Target, a PUA domain-containing protein from Pseudomonadota: MLIITIKQGKEQAILAGDPWIYQSAIDKVDGKPHERNKIGVTALVQSSSRRFLARAAYNARSQIAARVWTLREDEAVDHALIKRRVQAAIERRLDTWRAVGPDALVQLVDGEKDGLPGLVVQGYGGPDGYLVCQFNAGGVDLWKVPVVQALLAATGCPNVYERCDALVRKAEGLPFAPGALAGEEPPQRLMVRTRDSLAPMDIRTGFTYPR

Starting minibinder, 70 residues: SDGLDELFREADEILARVGDDDEAFKKGIAALIARLAGSEDEEVKFFLKVLAEANVEEQRAMVAEWKQRQ

Here is the predicted structure of the unmutated complex.
């Protein structure tokens, strides 16, 4: 089990709900070397006096060394938590996604706002369309399979594509590995509505083309 | 990646040299793809695939978008 001990006097931001724990706030990290070096492993976060503060995803290679999952000691970080939070995020937005029309690219999961630090999910074309996901942090990247399973179940959409932001992945020590995680890869050219205009886009890259 | 920026910088140099000549641009991009086909950079490999799948108009748009993001 990884244990992160916070420097004396640096606990208040965590208690106030700041989801990001920077390297400069950490006194030490205790645990087996293979756990400390594995990106996204859940750690117990404790005060300088060894009081519980949080459970967080640890990444020694990131400037943001830990991203908070929960401030509750009785809440485990497991498949059930991932499923519950993904389902809740989708439920808040599924009706909107279905209502905005087949050409809209709609944000379905918004990272820390949904308790899924670093996970971004967009939906295109409704249940017969595509989900495009970015795993911008080690925690959600480590839980990628449960995330995909939860998305498939919550949306009914069979197609899940991983898009990578190369700069973000590099900053997190994560490999650049875009590709289909379930179903079919999006075609290179989809008509996407952004406010008042409809334009061709490759949603695998975010590149738009002229009409 | 530094490799991806080099790829698109070279593509922009081709565009600047050939202008609106689609055949010359198509030949230039094909030669660039062939020269970089052995890259070990996963981001470069991915975008070489995307460029190879794109038509000339889409290739020009990709170069323009990269340039705007600089």

The target site consisted mostly of loops. Binder helix 3 lay against target Ala166, Phe176, Pro178 and Thr205 and formed salt bridges with Glu185 and Arg204. Helix 4 covered target Phe207 through Tyr209 and paired with Arg189. All structures were modeled, and every binding effect is a prediction drawn from them rather than a measurement.

## Positions 43 and 61

Mutating binder glutamate 43 to tyrosine and alanine 61 to isoleucine lowered predicted affinity. In the template, the best design so far, Glu43 rested against target Ala166 and Phe176, and Ala61 against Tyr209. The larger side chains may have crowded these surfaces, but the variant could not be placed reliably.

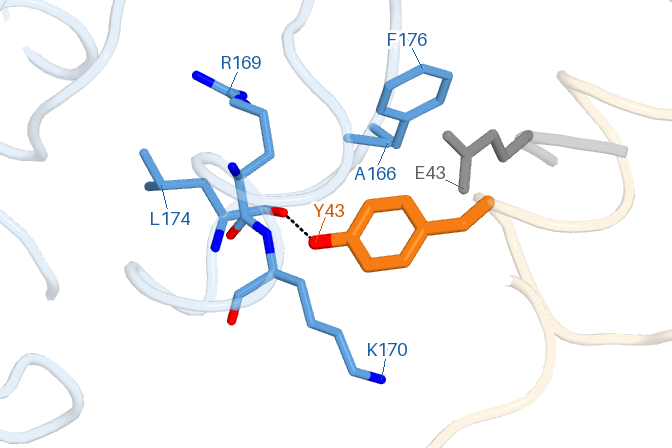
Glutamate 43 to tyrosine near target Ala166 and Phe176, with the old side chain gray, the new one orange and target residues blue. The close-ups each come from a single predicted structure, whose polar contacts are dashed; the text goes by what most predictions agree on, which may be fewer bonds.

## Positions 50 and 69

With valine 50 to alanine and arginine 69 to leucine, modeled association was disfavored relative to the template. Binder Val50 had contacted target Thr205, and Arg69 had lain against Phe207. Shortening both plausibly removed useful packing, although the new binding geometry was uncertain.

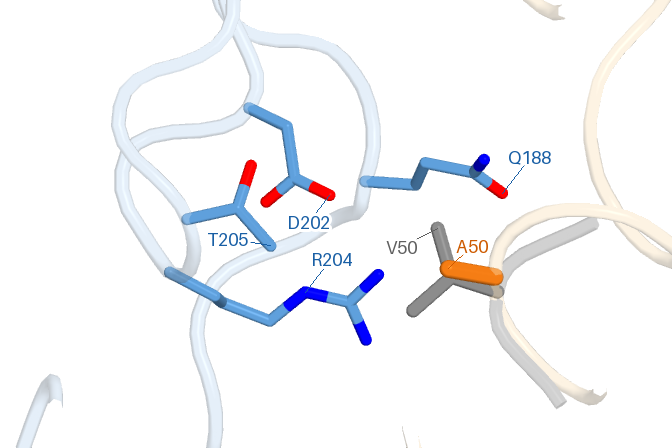
Valine 50 to alanine near target Gln188, Arg204 and Thr205.

## Positions 43 and 46

The variant combining glutamate 43 to phenylalanine and phenylalanine 46 to tyrosine was predicted to bind less tightly than the template. Both original residues touched target Phe176, and Phe46 also met Pro178 and Thr205. No dependable complex emerged; this patch may have lacked room for another ring or an added hydroxyl.

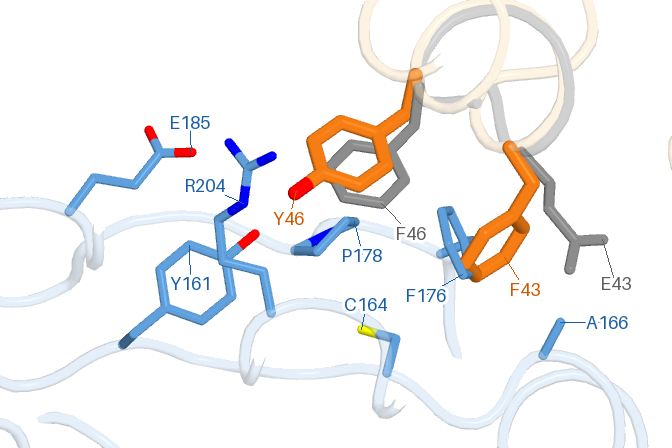
Glutamate 43 to phenylalanine and phenylalanine 46 to tyrosine, overlaid on the template pose near target Ala166, Phe176 and Pro178.

## Positions 50 and 65

Valine 50 to tyrosine and glutamate 65 to glutamine weakened computed binding. Binder Val50 had sat against target Thr205, while Glu65 contacted Phe207 and hydrogen-bonded to the Thr208 backbone. Tyrosine may have been too bulky, but the new contacts were unresolved.

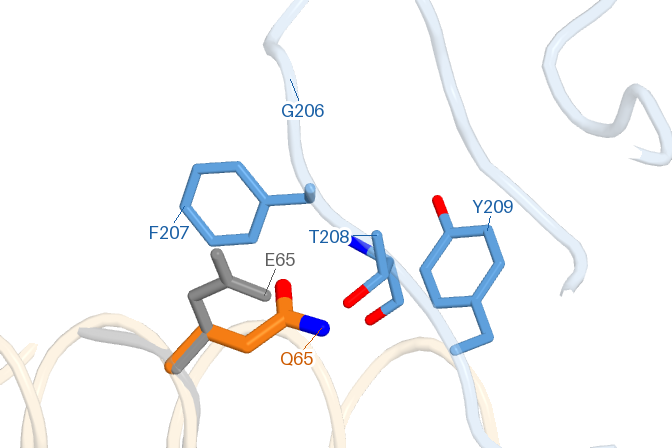
Glutamate 65 to glutamine, overlaid on the template pose near target Phe207 and Thr208.

## Positions 46 and 65

For phenylalanine 46 to arginine with glutamate 65 to glutamine, predicted association was less favorable than for the template. Arginine introduced charge where the binder's ring had covered target Phe176 and Pro178, probably a poor match for that nonpolar surface. Without a reliable model, the fate of the hydrogen bond from position 65 was unknown.

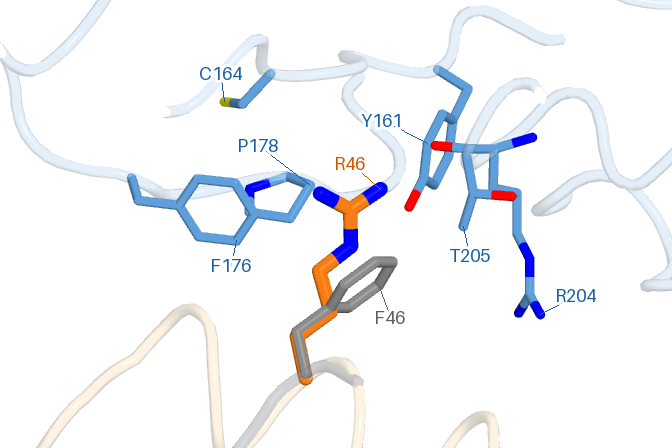
Phenylalanine 46 to arginine, overlaid on the template pose near target Phe176, Pro178 and Arg204.

## Positions 26 and 65

The variant with lysine 26 to arginine and glutamate 65 to glutamine was predicted to bind far more tightly and became the template. Binder position 26, in helix 2, made no persistent target contact before or after. Gln65 preserved the contacts with target Phe207 and the Thr208 backbone, while Ala61 lost contact with Tyr209. Glutamine removes a charge and can donate hydrogen bonds, but the contacts did not explain the gain, and neither mutation could be credited alone.

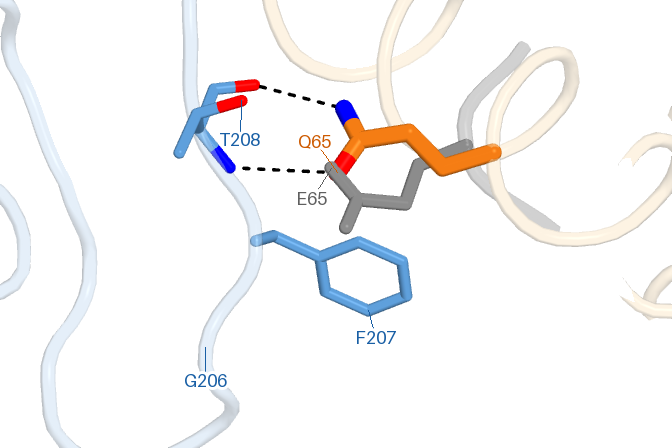
Glutamate 65 to glutamine near target Gly206, Phe207 and Thr208.

## Positions 46 and 53

Phenylalanine 46 to serine and glutamate 53 to serine sharply reduced predicted affinity. No convincing complex was obtained. Serine was probably too small to replace either the ring against target Phe176 and Pro178 or the reach of Glu53, whose charge had paired with target Arg204.

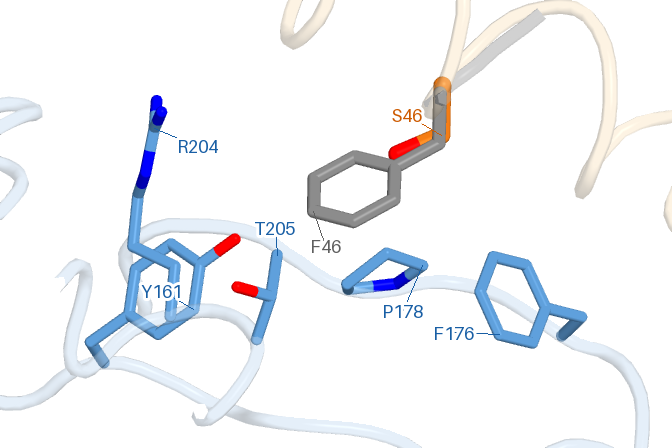
Phenylalanine 46 to serine, overlaid on the template pose near target Phe176, Pro178 and Thr205.

## Positions 49 and 65

With lysine 49 to arginine and glutamine 65 to asparagine, computed association was disfavored relative to the template. Binder Arg49 kept the salt bridge to target Glu185, Asn65 kept the contacts with Phe207 and Thr208, and Ala61 regained Tyr209. These contacts offered no clear reason for the decline.

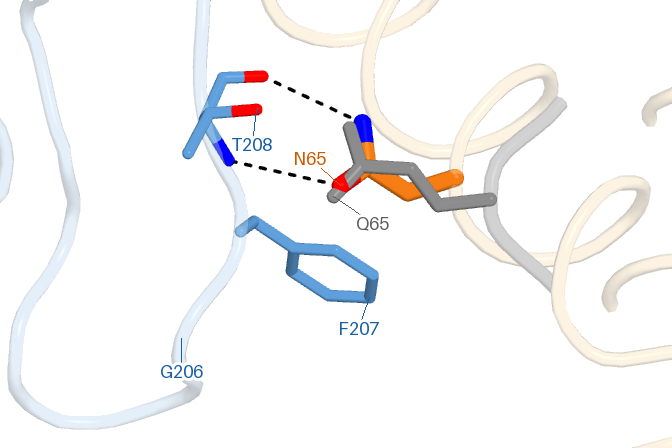
Glutamine 65 to asparagine near target Phe207 and Thr208.

## Positions 43 and 58

The variant with glutamate 43 to valine and glutamate 58 to aspartate was expected to bind far less tightly than the template. Binder Glu43 had contacted target Ala166 and Phe176, while Glu58 engaged Gln188, Arg189 and Tyr209. Both replacements are shorter and less favorable in helices, which may have contributed, but the variant's placement was uncertain.

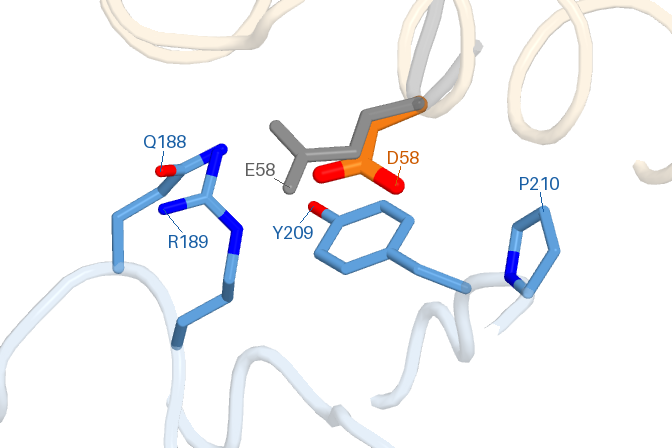
Glutamate 58 to aspartate, overlaid on the template pose near target Gln188, Arg189 and Tyr209.

## Position 58

Glutamate 58 to alanine left predicted affinity about the same and was not retained. Alanine still touched target Tyr209 but lost the Arg189 salt bridge and Gln188 hydrogen bond. Elsewhere, the binder's Val50 backbone gained a hydrogen bond to target Gln188, and Ala61 met Tyr209 again, possibly compensating.

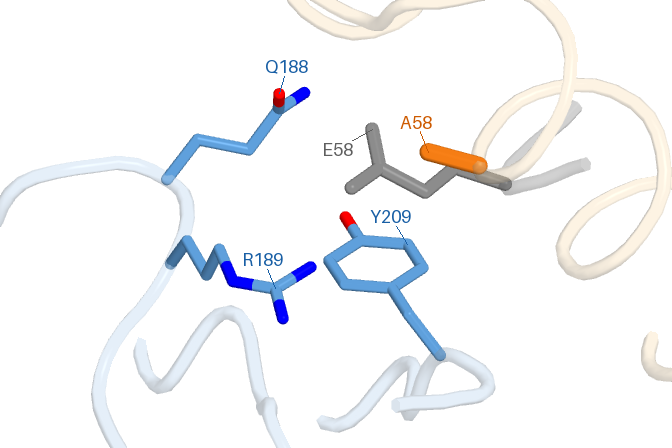
Glutamate 58 to alanine near target Gln188, Arg189 and Tyr209.

## Position 47

For phenylalanine 47 to lysine, modeled association was strongly disfavored relative to the template. Binder Phe47 had nestled against target Thr205 and Phe207, and the variant had no well-defined binding mode. This single mutation suggested that a flexible, charged chain could not replace the ring's nonpolar packing.

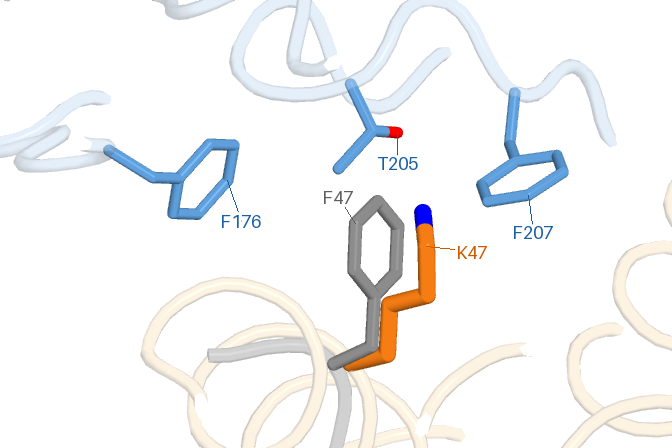
Phenylalanine 47 to lysine, overlaid on the template pose near target Thr205 and Phe207.

## Position 49

Taken alone, lysine 49 to arginine was predicted to tighten binding, and this variant became the template. Like lysine, Arg49 paired with target Glu185 close to the positively charged Arg204, and binder Ala61 regained contact with Tyr209. Arginine's broader charged group may have suited Glu185 better. The result also implicated asparagine 65 in the earlier decline of the paired mutations.

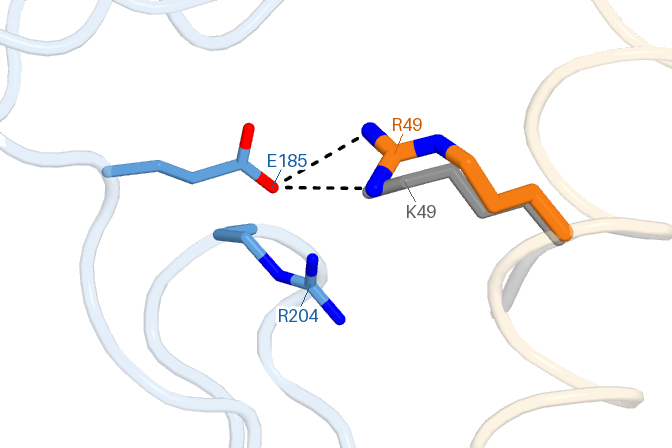
Lysine 49 to arginine near target Glu185 and Arg204.

## Positions 53 and 58

Glutamate 53 to glutamine and glutamate 58 to phenylalanine greatly weakened computed binding. Binder Gln53 formed a hydrogen bond to target Arg204 in place of the salt bridge. Phe58 lost the pairing with target Arg189 and lay against Gln188, Asp202, Phe207 and Tyr209, while the binder's Val50 backbone bonded to Gln188. The added contacts apparently could not offset the lost charge pairing, although the ring itself may also have fitted poorly.

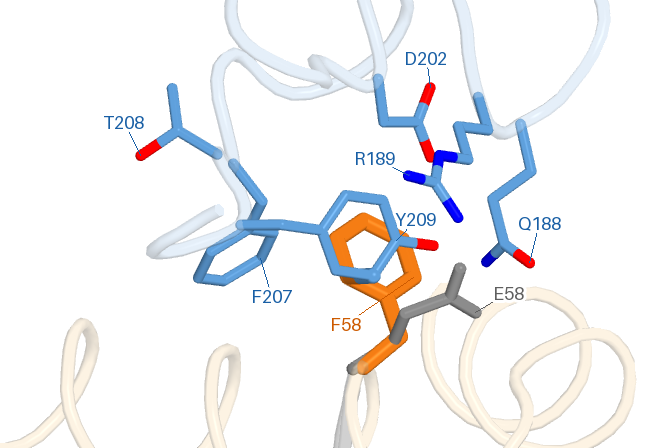
Glutamate 58 to phenylalanine near target Gln188, Arg189, Phe207 and Tyr209.

## Positions 43 and 50

With glutamate 43 to leucine and valine 50 to glycine, predicted association was far less favorable than for the template. The original residues had met target Ala166, Phe176 and Thr205; their replacements could not be positioned with confidence. Glycine may have both removed packing and loosened helix 3, though its effect was not separated from that of leucine.

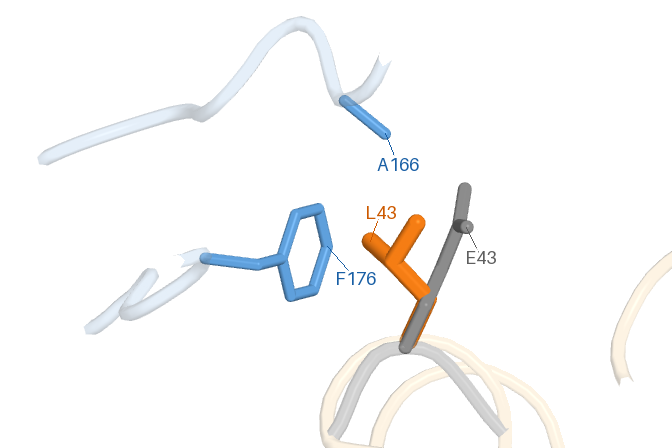
Glutamate 43 to leucine, overlaid on the template pose near target Ala166 and Phe176.

## Position 38

The glycine 38 to aspartate variant was expected to bind about as tightly as the template and was not kept. Neither residue at this binder loop position made lasting contact with the target, consistent with the neutral result.

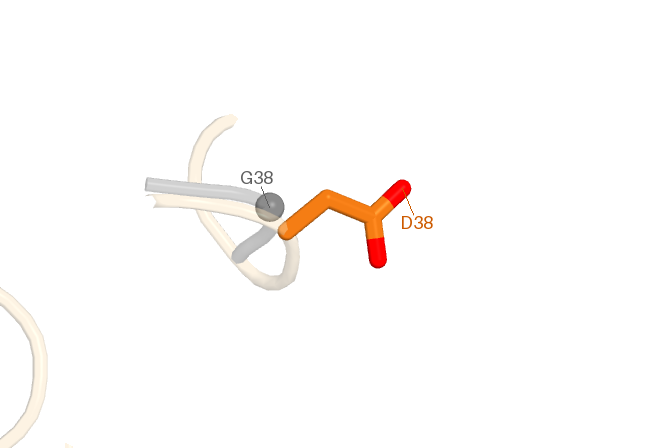
Glycine 38 to aspartate, with no target residue close enough to draw.

## Positions 42 and 53

Glutamate 42 to leucine and glutamate 53 to arginine lowered predicted affinity steeply. Binder position 42 only grazed target Phe176 in either form. Arg53 replaced the salt bridge to target Arg204 with a neighboring positive charge, and binder Val50 lost contact with Thr205. Repulsion was a likely cause, though it was not tested alone.

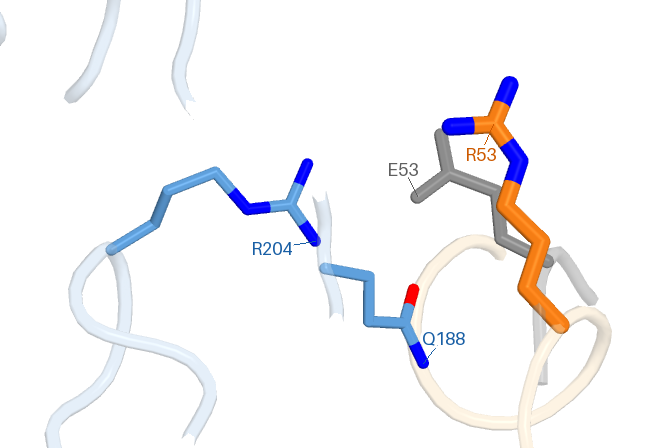
Glutamate 53 to arginine near target Gln188 and Arg204.

## Position 42

For glutamate 42 to proline, modeled association was on par with the template, which stayed unchanged. Contact with target Phe176 remained marginal. Proline was perhaps tolerated because it lay near the start of helix 3.

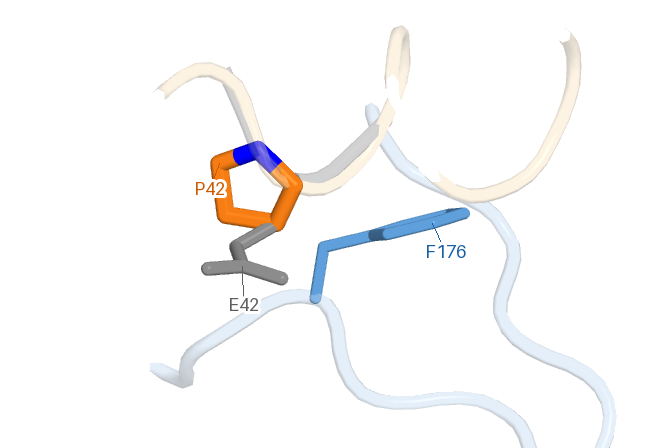
Glutamate 42 to proline near target Phe176.

## Final design and target preferences

The best design carried lysine 26 to arginine, lysine 49 to arginine and glutamate 65 to glutamine, and was predicted to bind far better than the starting design.

Final sequence: SDGLDELFREADEILARVGDDDEAFRKGIAALIARLAGSEDEEVKFFLRVLAEANVEEQRAMVAQWKQRQ

Its confidently modeled interface also placed binder Phe8 against target Phe207 and binder Glu57 against Pro210, with further hydrogen bonding from Gln65 to target Thr208.

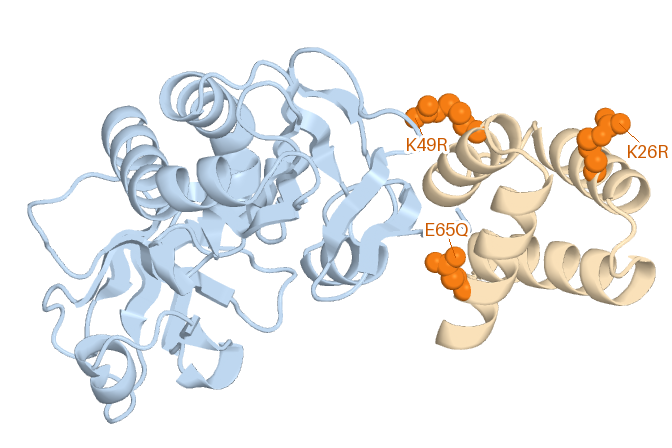
The final complex, with the target pale blue, the binder pale orange and side chains that differ from the start as orange spheres.

The predictions favored a nonpolar binder center: Phe46 against target Phe176 and Pro178, Phe47 and Met62 against Phe207, and Val50 against Thr205. Of these binder residues, only Phe47 was tested alone, and Met62 was never varied. Around that center, they favored arginine at 49 facing target Glu185, a negative charge at 53 facing Arg204, and glutamine rather than the shorter asparagine at 65 beside Thr208, in a design also carrying Arg26.

Binder positions 38, 42 and 58 tolerated aspartate, proline and alanine, respectively. The predictions argued against lysine at 47 and, on the less direct evidence of paired mutations, against more polar residues at 46, hydrophobic replacements for Glu43, smaller or much larger residues at 50, and removal or reversal of the charge at 53.